# Side-chain replacements in a nanobody against a phage protein

The starting design is a 125-residue nanobody (VHH), modelled with all three CDR loops against its target, a phage protein. All structures and binding effects described here are computed predictions, and none has been measured at the bench.

Target sequence: MAKYRKKPVEVEAFLFDVDPAPDWFIEKTNSREIVLGYEMDSVFCLIPTLEGQMYGSAGDYIIKGIQGEIYPCKADIFEATYEKVE

Starting nanobody: QVQLQESGGGLVQAGGSLRLSCAASGRTRSILAVGWFRQAPGKEREFVAAIGFIFRITKYVDSVKGRFTISRDNSKNTVYLEMNSLKPEDTAVYYCGARLLSGDYRDNWEEMDYWGQGTQVTVSS

A model of the two together, with the target as the first chain:
Amino acid sequence: MAKYRKKPVEVEAFLFDVDPAPDWFIEKTNSREIVLGYEMDSVFCLIPTLEGQMYGSAGDYIIKGIQGEIYPCKADIFEATYEKVE
Amino acid sequence: QVQLQESGGGLVQAGGSLRLSCAASGRTRSILAVGWFRQAPGKEREFVAAIGFIFRITKYVDSVKGRFTISRDNSKNTVYLEMNSLKPEDTAVYYCGARLLSGDYRDNWEEMDYWGQGTQVTVSS
């Protein structure tokens, strides 16, 4: 039985409504593929993914995967599973 | 409904500095961006600088890069334009404008939904 090790990958990510938004996120909001809105005095985004439409809240990470897929991730989950590349 | 009030204009000698303020009131939670524009006599209003409330990016017209800084105080719904190394050609009425989420939020910093009344900046030689 062979053992495998997953190849390490690096993704681009930013904290929504905290960090400056990158061009790839802004372009998707301009096209309305990603929809911005307000609820209960907080900004949110709706992001289409292969698993359906996902809800990103202020302070979530927004991730651009290696295939260009965009998806939100809760900050505590992101910080438990990713590390910053120096 | 959003109301914008500019302040901080005045007369200053070339090489001097001014800080303009744009205070927003009303339904400010849907503001996407605030921008500063200026209009000199006999000229069309031109874009100076803008700051995104959600995207948290800044943009400047080339003639002010390195001299002007736009910033925001989230707690006060106030946007500032710090103008340094002022030149006589910076003389104009300065307006702030606000762009809302409910409008077309394509990356067009020259289209604003609400405008302030303007504040005069005069730079003497």

Residues are numbered sequentially along each chain, without an antibody numbering scheme. In CDR1, Arg29 lies against target Tyr38 and forms a salt bridge with target Asp41. In CDR2, Ile54 meets target Phe16 and Val43, while Arg56 pairs with target Asp17. Between them, Phe55 sits among target Ala21, Phe25, Ile26, Thr29 and Leu36, sharing a backbone hydrogen bond with Ala21. In CDR3, Leu101 covers the target strand from Leu36 to Tyr38, and Tyr105 rests on target Thr29 and Arg32.

Each variant makes replacements in the baseline, the best nanobody so far.

## F53H/I54V/L101F

Problem: How does F53H/I54V/L101F compare with the starting design?

Solution: It gives a large predicted loss and is dropped. Phe53 had grazed target Asp17, Ile54 had met target Phe16 and Val43, and Leu101 had covered the strand. The variant cannot be placed reliably, so contacts cannot identify the cause.

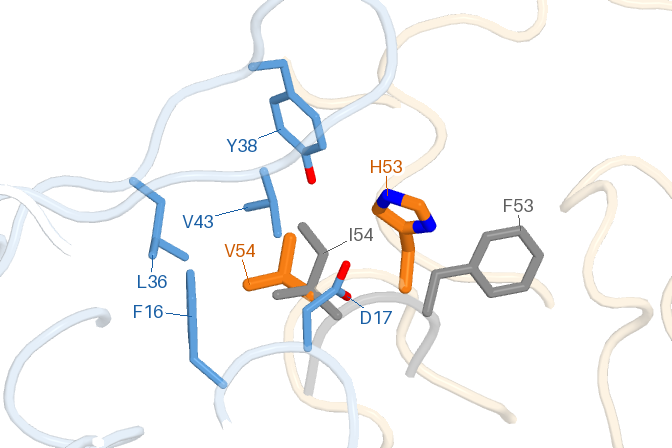
I54V and F53H with target Phe16, Asp17 and Val43, showing old side chains in gray, new ones in orange and target residues in blue. Throughout, dashed lines are the polar contacts of just the one model drawn; the text counts only contacts that most of the models share.

## R29G/S30F/G103S

Problem: What does R29G/S30F/G103S do?

Solution: Predicted affinity is higher, and this becomes the baseline. Phe30 lies against target Tyr38, which serine hardly reached. Gly29 gives up the salt bridge to target Asp41, backbone hydrogen bonds to target Tyr38 and Arg32 disappear, and Tyr105 leaves target Thr29. Burying aromatic surface may outweigh these losses, though no replacement is tested alone.

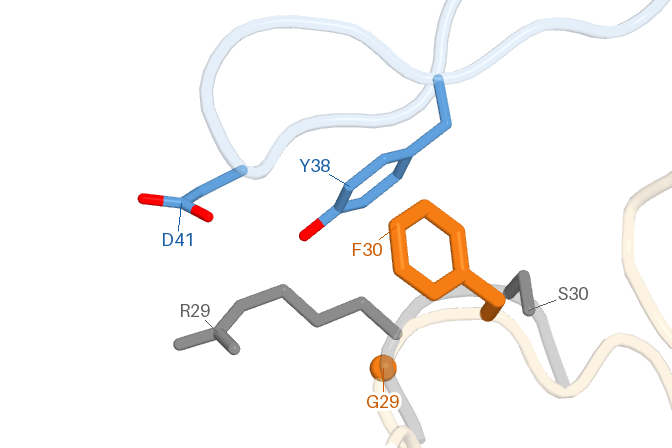
R29G and S30F beside target Tyr38 and Asp41.

## F30R/F55V/Y105Q

Problem: What follows when F30R/F55V/Y105Q exchanges three aromatic residues?

Solution: Predicted affinity is far lower, so the baseline stays. The rings had touched target Tyr38, the pocket around target Phe25, and target Arg32, respectively. No dependable pose emerges without them, perhaps because too much nonpolar contact is removed at once.

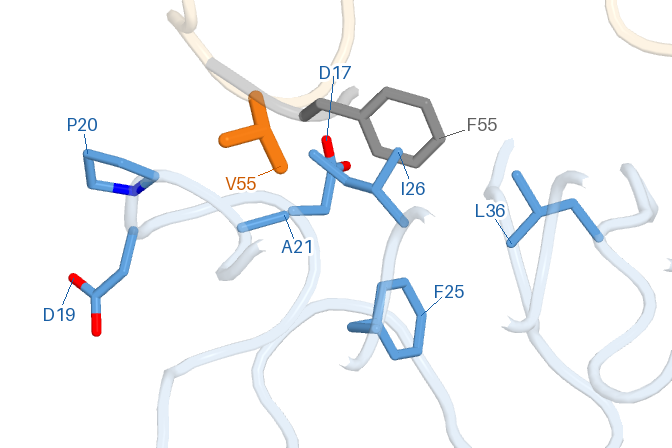
F55V overlaid on the baseline pose, with target Ala21, Phe25, Ile26 and Leu36.

## L101W/W109Y

Problem: How does CDR3 respond to L101W/W109Y?

Solution: The pair is predicted to be very harmful and is discarded. In the baseline, Leu101 lies along target Leu36 to Tyr38, and Trp109 touches target Ile26. Tryptophan may crowd the strand, or tyrosine may cover Ile26 less well, but the new pose is too uncertain to tell.

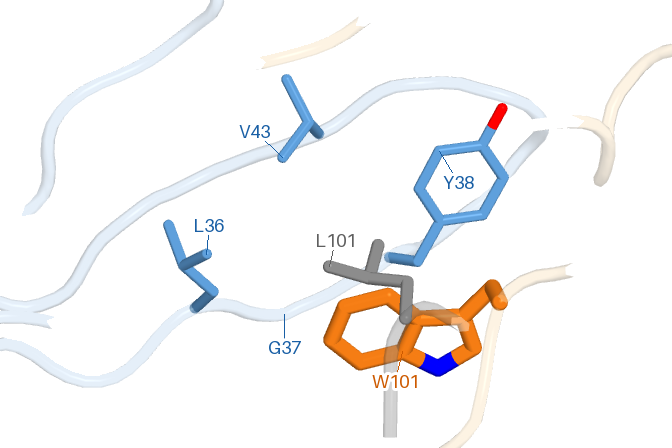
L101W with target Leu36, Gly37, Tyr38 and Val43.

## F55I/W109F

Problem: What comes of the hydrophobic replacements F55I/W109F?

Solution: The variant is far inferior by the score and is not kept. It has no trustworthy pose. Branched isoleucine plausibly cannot match the flat Phe55 ring between target Phe25 and Leu36, although shrinking Trp109 beside target Ile26 could also contribute.

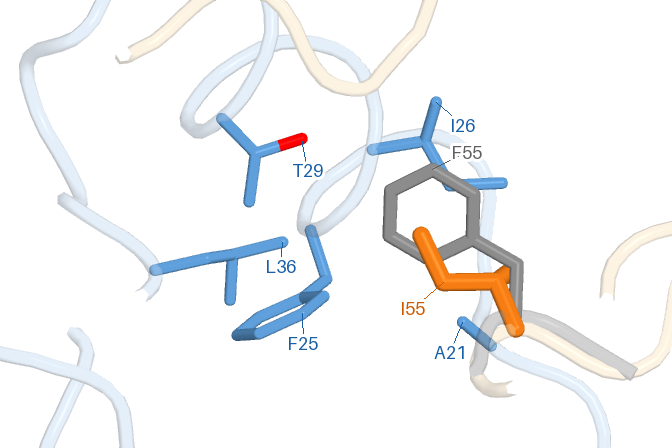
F55I overlaid on the baseline pose, among target Phe25, Ile26 and Leu36.

## G52N/I54V/R56K

Problem: How does G52N/I54V/R56K, entirely within CDR2, fare?

Solution: It brings a predicted gain, and all three replacements carry forward. Lys56 keeps arginine's salt bridge to target Asp17 and its hydrogen bond to that residue's backbone, while adding contact with target Pro20. Val54 still meets target Phe16 and Val43, and Asn52, like glycine, makes no lasting contact. Such small differences do not clearly explain the gain.

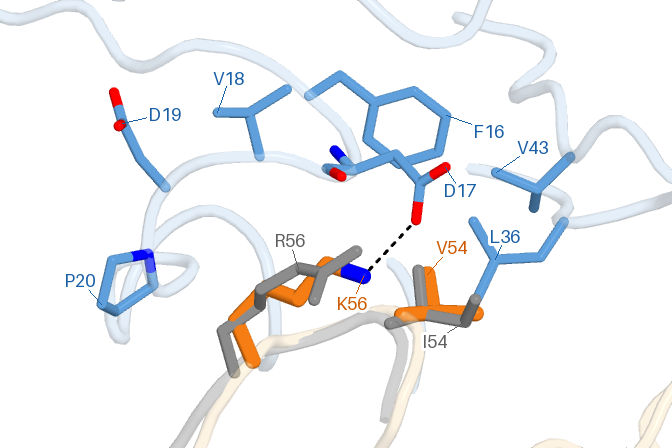
R56K and I54V with target Phe16, Asp17, Pro20 and Val43.

## F53E/F55W/D107Y

Problem: What is the effect of F53E/F55W/D107Y?

Solution: A large predicted loss leaves the baseline unchanged. Trp55 retains the backbone bond to target Ala21, hydrogen-bonds to target Thr29 and reaches target Asn30, but loses target Phe25 and Leu36. The larger ring seems to fit the hydrophobic pocket less well. Glu53 also puts a negative charge near target Asp17, while Tyr107 remains peripheral.

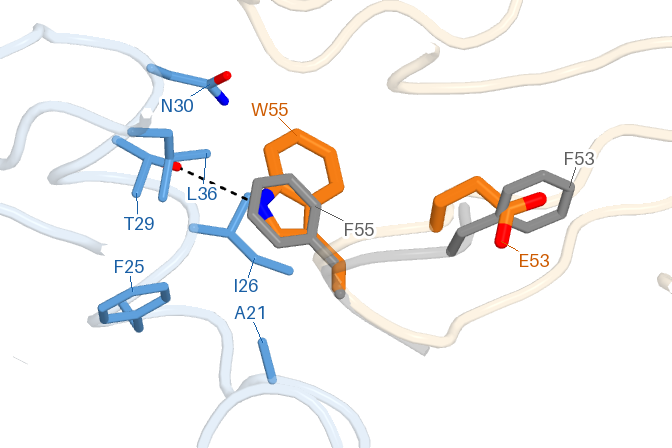
F55W and F53E with target Ala21, Phe25, Thr29 and Asn30.

## F55K/I57Y

Problem: Where does F55K/I57Y lead?

Solution: Predicted affinity is much lower, and the variant is set aside. No reliable pose is found. Lysine would bring a charge into the largely nonpolar site that Phe55 fills, which is probably costly. Tyrosine adds bulk where Ile57 only skimmed target Pro20, Ala21 and Ile26.

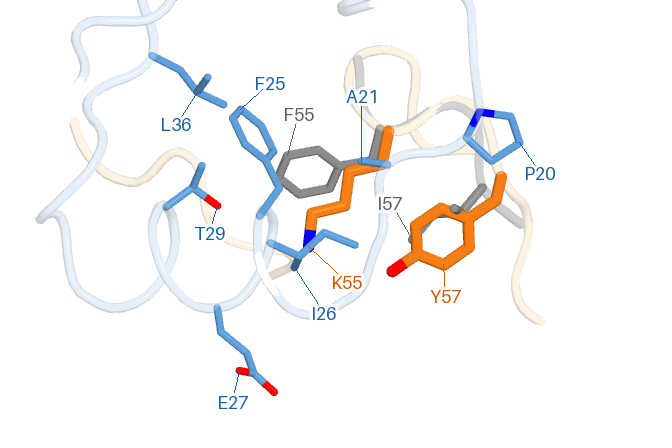
F55K and I57Y overlaid on the baseline pose, near target Pro20, Phe25 and Ile26.

## F30I/S102G/Y105W

Problem: How does F30I/S102G/Y105W compare?

Solution: It is inferior by the score, so the baseline holds. Ile30 keeps target Tyr38 but misses target Asp41 and Val43, which Phe30 now reaches. Trp105 trades packing and a backbone hydrogen bond with target Arg32 for a hydrogen bond to target Asn30. Position 102 stays marginal, so reduced packing at the other two is a plausible cause.

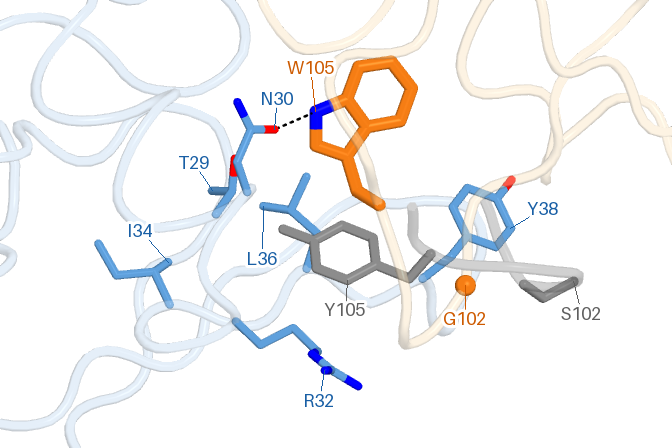
Y105W and S102G with target Asn30, Arg32, Leu36 and Tyr38.

## F30W/F53Y/I57V

Problem: What happens with F30W/F53Y/I57V?

Solution: The set is predicted to be strongly harmful and is rejected. Trp30 holds target Tyr38 but loses target Asp41 and Val43, while Tyr53 still only brushes target Asp17. Val57 gains packing on target Pro20 and Ile26, and Gly29 gains a backbone hydrogen bond to Tyr38. These mixed changes leave the size of the loss unexplained.

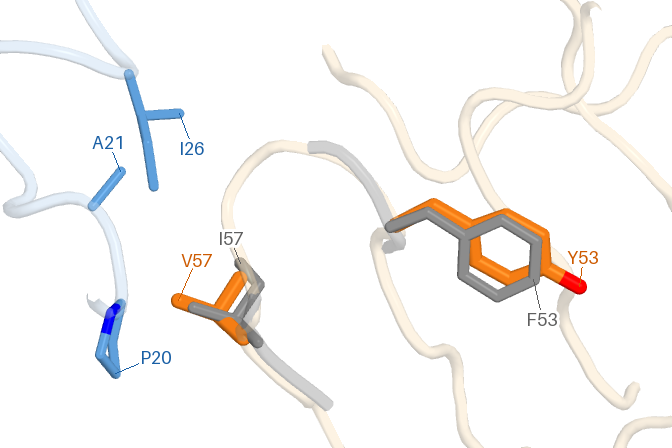
I57V and F53Y with target Pro20, Ala21 and Ile26.

## G29L/L101F/R106Q

Problem: What does G29L/L101F/R106Q change?

Solution: Predicted affinity is far lower, and the baseline remains. Phe101 covers the same strand residues as leucine, Leu29 reaches target Asp41, and Gln106 makes little contact. Elsewhere, Asp104 gains a salt bridge to target Arg32, but Tyr105 loses its packing there and Val54 leaves target Phe16. The added bulk may unsettle neighbouring loops.

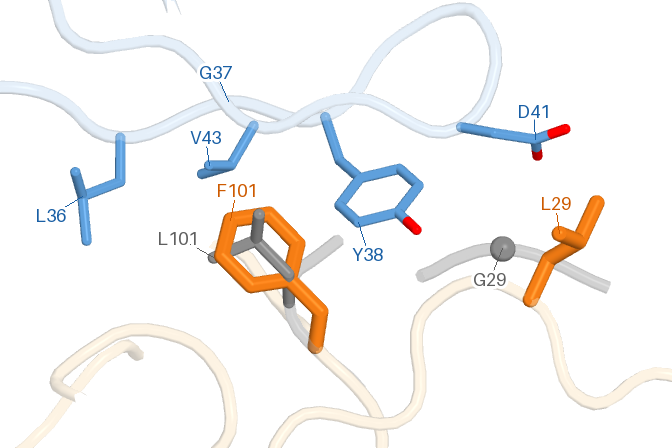
L101F and G29L beside target Leu36, Gly37, Tyr38 and Asp41.

## V54Q/F55Y

Problem: How do the polar groups of V54Q/F55Y affect the design?

Solution: The result is a large predicted loss, and neither replacement is kept. The nanobody finds no convincing placement. An amide beside target Phe16 and Val43, or a hydroxyl in the pocket around target Phe25, might have to shed water without gaining a hydrogen-bond partner.

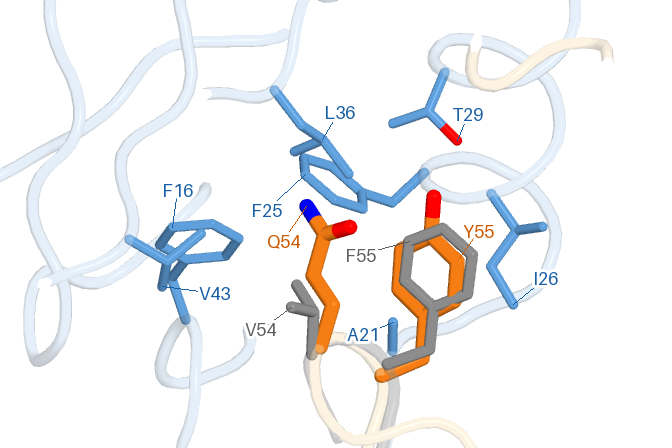
F55Y and V54Q overlaid on the baseline pose, with target Phe16, Phe25, Leu36 and Val43.

## I57L/D107L

Problem: What do the two leucines of I57L/D107L do?

Solution: They give a large predicted gain and form the new baseline. Asp107 scarcely met target Asn30, whereas Leu107 rests on target Ile26 and hydrogen-bonds through its backbone to Asn30. Leu57 touches as lightly as isoleucine did, so hydrophobic cover of the helix by Leu107 is the likelier explanation, though it is not isolated.

Other CDR3 contacts shift too. Asp104 forms a salt bridge with target Arg32, and Arg106 meets target Asn30 while approaching the like charge of Arg32. Leu101 releases target Leu36, and Tyr105 no longer lies on Arg32.

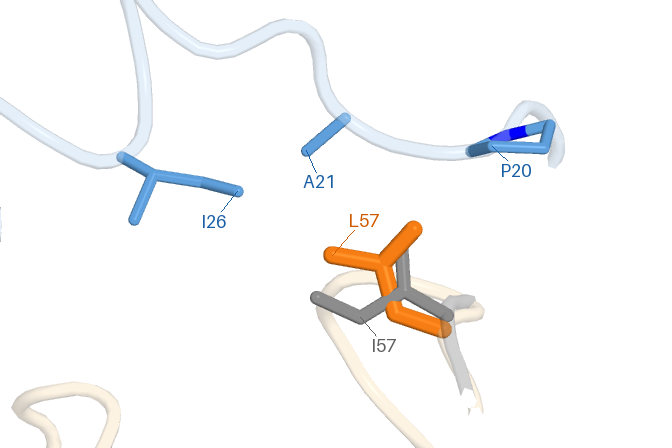
I57L beside target Pro20, Ala21 and Ile26.

## G29N/L101T/Y105Q

Problem: How does G29N/L101T/Y105Q fare?

Solution: It is far inferior by the score and is dropped. Baseline Tyr105 now spans target Thr29, Val35 and Leu36 and bonds to the backbone of target Ile34, whereas Gln105 engages only Leu36. Thr101 touches target Tyr38 instead of Gly37, and Asn29 adds little. Phe30 also loses target Tyr38 and Val43, and Val54 loses target Phe16, suggesting widespread loosening.

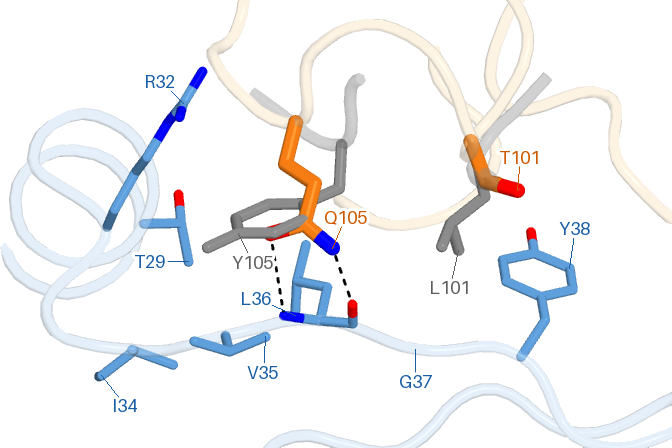
Y105Q and L101T with target Thr29 and Ile34 through Tyr38.

## F55V/K56H

Problem: What results from F55V/K56H?

Solution: Predicted affinity is much lower, so the baseline stands. The variant has no settled pose. Valine probably underfills the pocket around target Phe25, and the shorter, mostly neutral histidine is unlikely to reproduce lysine's salt bridge with target Asp17.

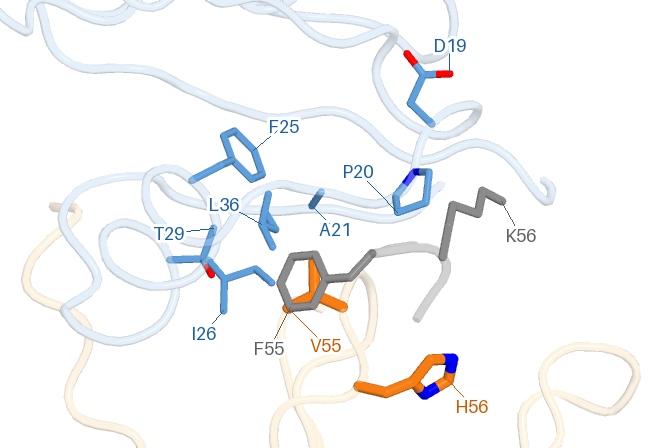
F55V and K56H with target Asp19, Pro20, Ala21 and Phe25.

## L57S/D104F

Problem: How does the design respond to L57S/D104F?

Solution: A large predicted loss rules the pair out. Phenylalanine cannot form the salt bridge that Asp104 makes with target Arg32, and serine removes nonpolar surface near target Pro20 and Ile26. Either could matter, but there is no reliable pose to examine.

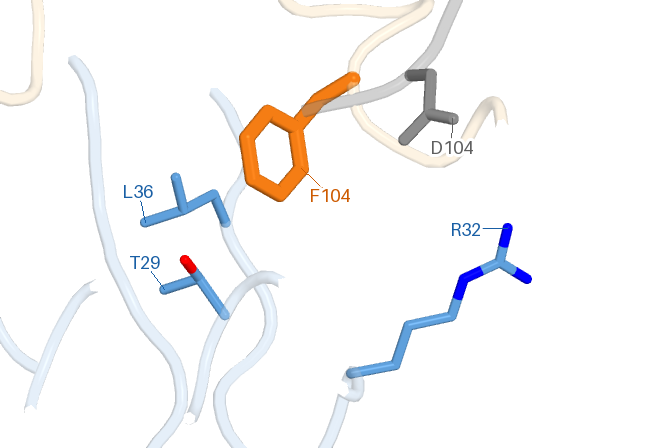
D104F with target Thr29, Arg32 and Leu36.

## G29F/F53L/L107F

Problem: What is the outcome of G29F/F53L/L107F?

Solution: It is predicted to be harmful and is not adopted. Phe107 preserves leucine's contacts, Leu53 stays marginal, Phe29 reaches target Asp41, and Leu101 regains target Leu36. However, Lys56 loses target Pro20, and Tyr105 loses target Thr29 and its bond to target Ile34. These indirect losses may outweigh the additions.

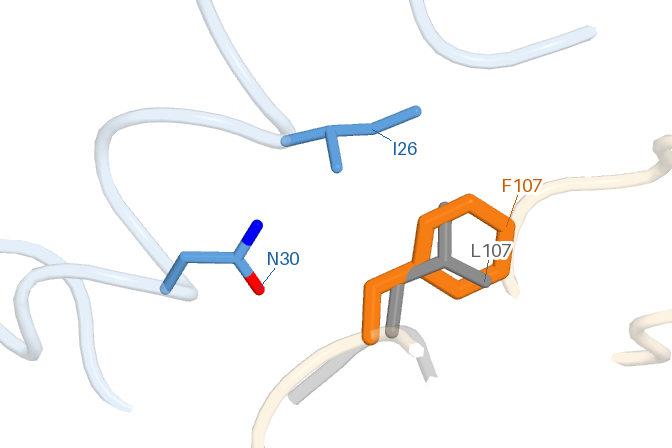
L107F beside target Ile26 and Asn30.

## F30L/F55L

Problem: What happens when F30L/F55L turns two phenylalanines into leucines?

Solution: Predicted affinity is far lower, and the baseline is retained. No credible pose remains. Leucine is hydrophobic but lacks the broad, flat face that may be needed against target Tyr38 or in the pocket around target Phe25.

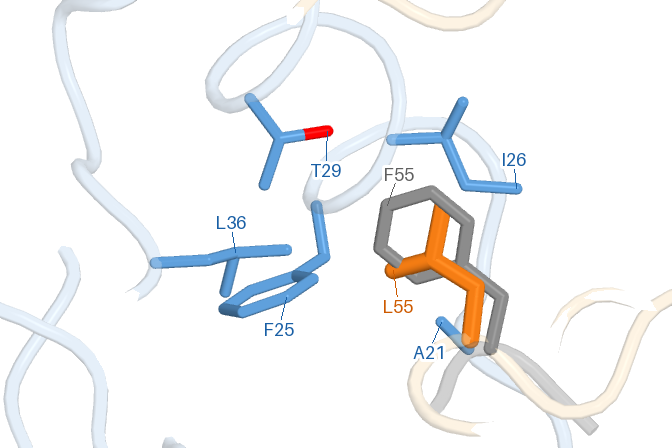
F55L among target Ala21, Phe25, Ile26, Thr29 and Leu36.

## R29G/S30F/G52N/I54V/R56K/I57L/G103S/D107L

The best design overall is the baseline established by I57L/D107L. Its predicted affinity is far higher than that of the start, and its interface is modelled with confidence.

Final nanobody: QVQLQESGGGLVQAGGSLRLSCAASGRTGFILAVGWFRQAPGKEREFVAAINFVFKLTKYVDSVKGRFTISRDNSKNTVYLEMNSLKPEDTAVYYCGARLLSSDYRLNWEEMDYWGQGTQVTVSS

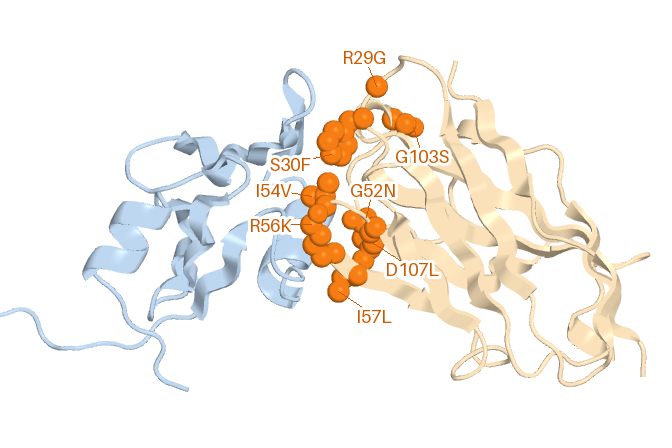
The whole final complex, with the target in pale blue, the nanobody in pale orange and side chains that differ from the start as orange spheres.

## What does this target want from a binder?

Because replacements always come in groups, preferences at single positions are inferences. The predictions most consistently favor phenylalanine at binder position 55, between the target helix and Leu36. Every variant with an aliphatic, charged or larger aromatic residue there shows a large predicted loss. On either side, they favor a small hydrophobic residue at 54 for target Phe16 and Val43, and a positive charge at 56 for target Asp17.

In the other loops, the predictions favor Phe30 against target Tyr38, Leu101 on the strand, Tyr105 across target Thr29 and Leu36, Asp104 opposite target Arg32, and Leu107 on target Ile26. They disfavor polar replacements at the hydrophobic sites and extra bulk at binder positions 30, 55 and 101. Keeping binder Phe53 also looks prudent, since every variant that replaces it fares worse despite its slight contact.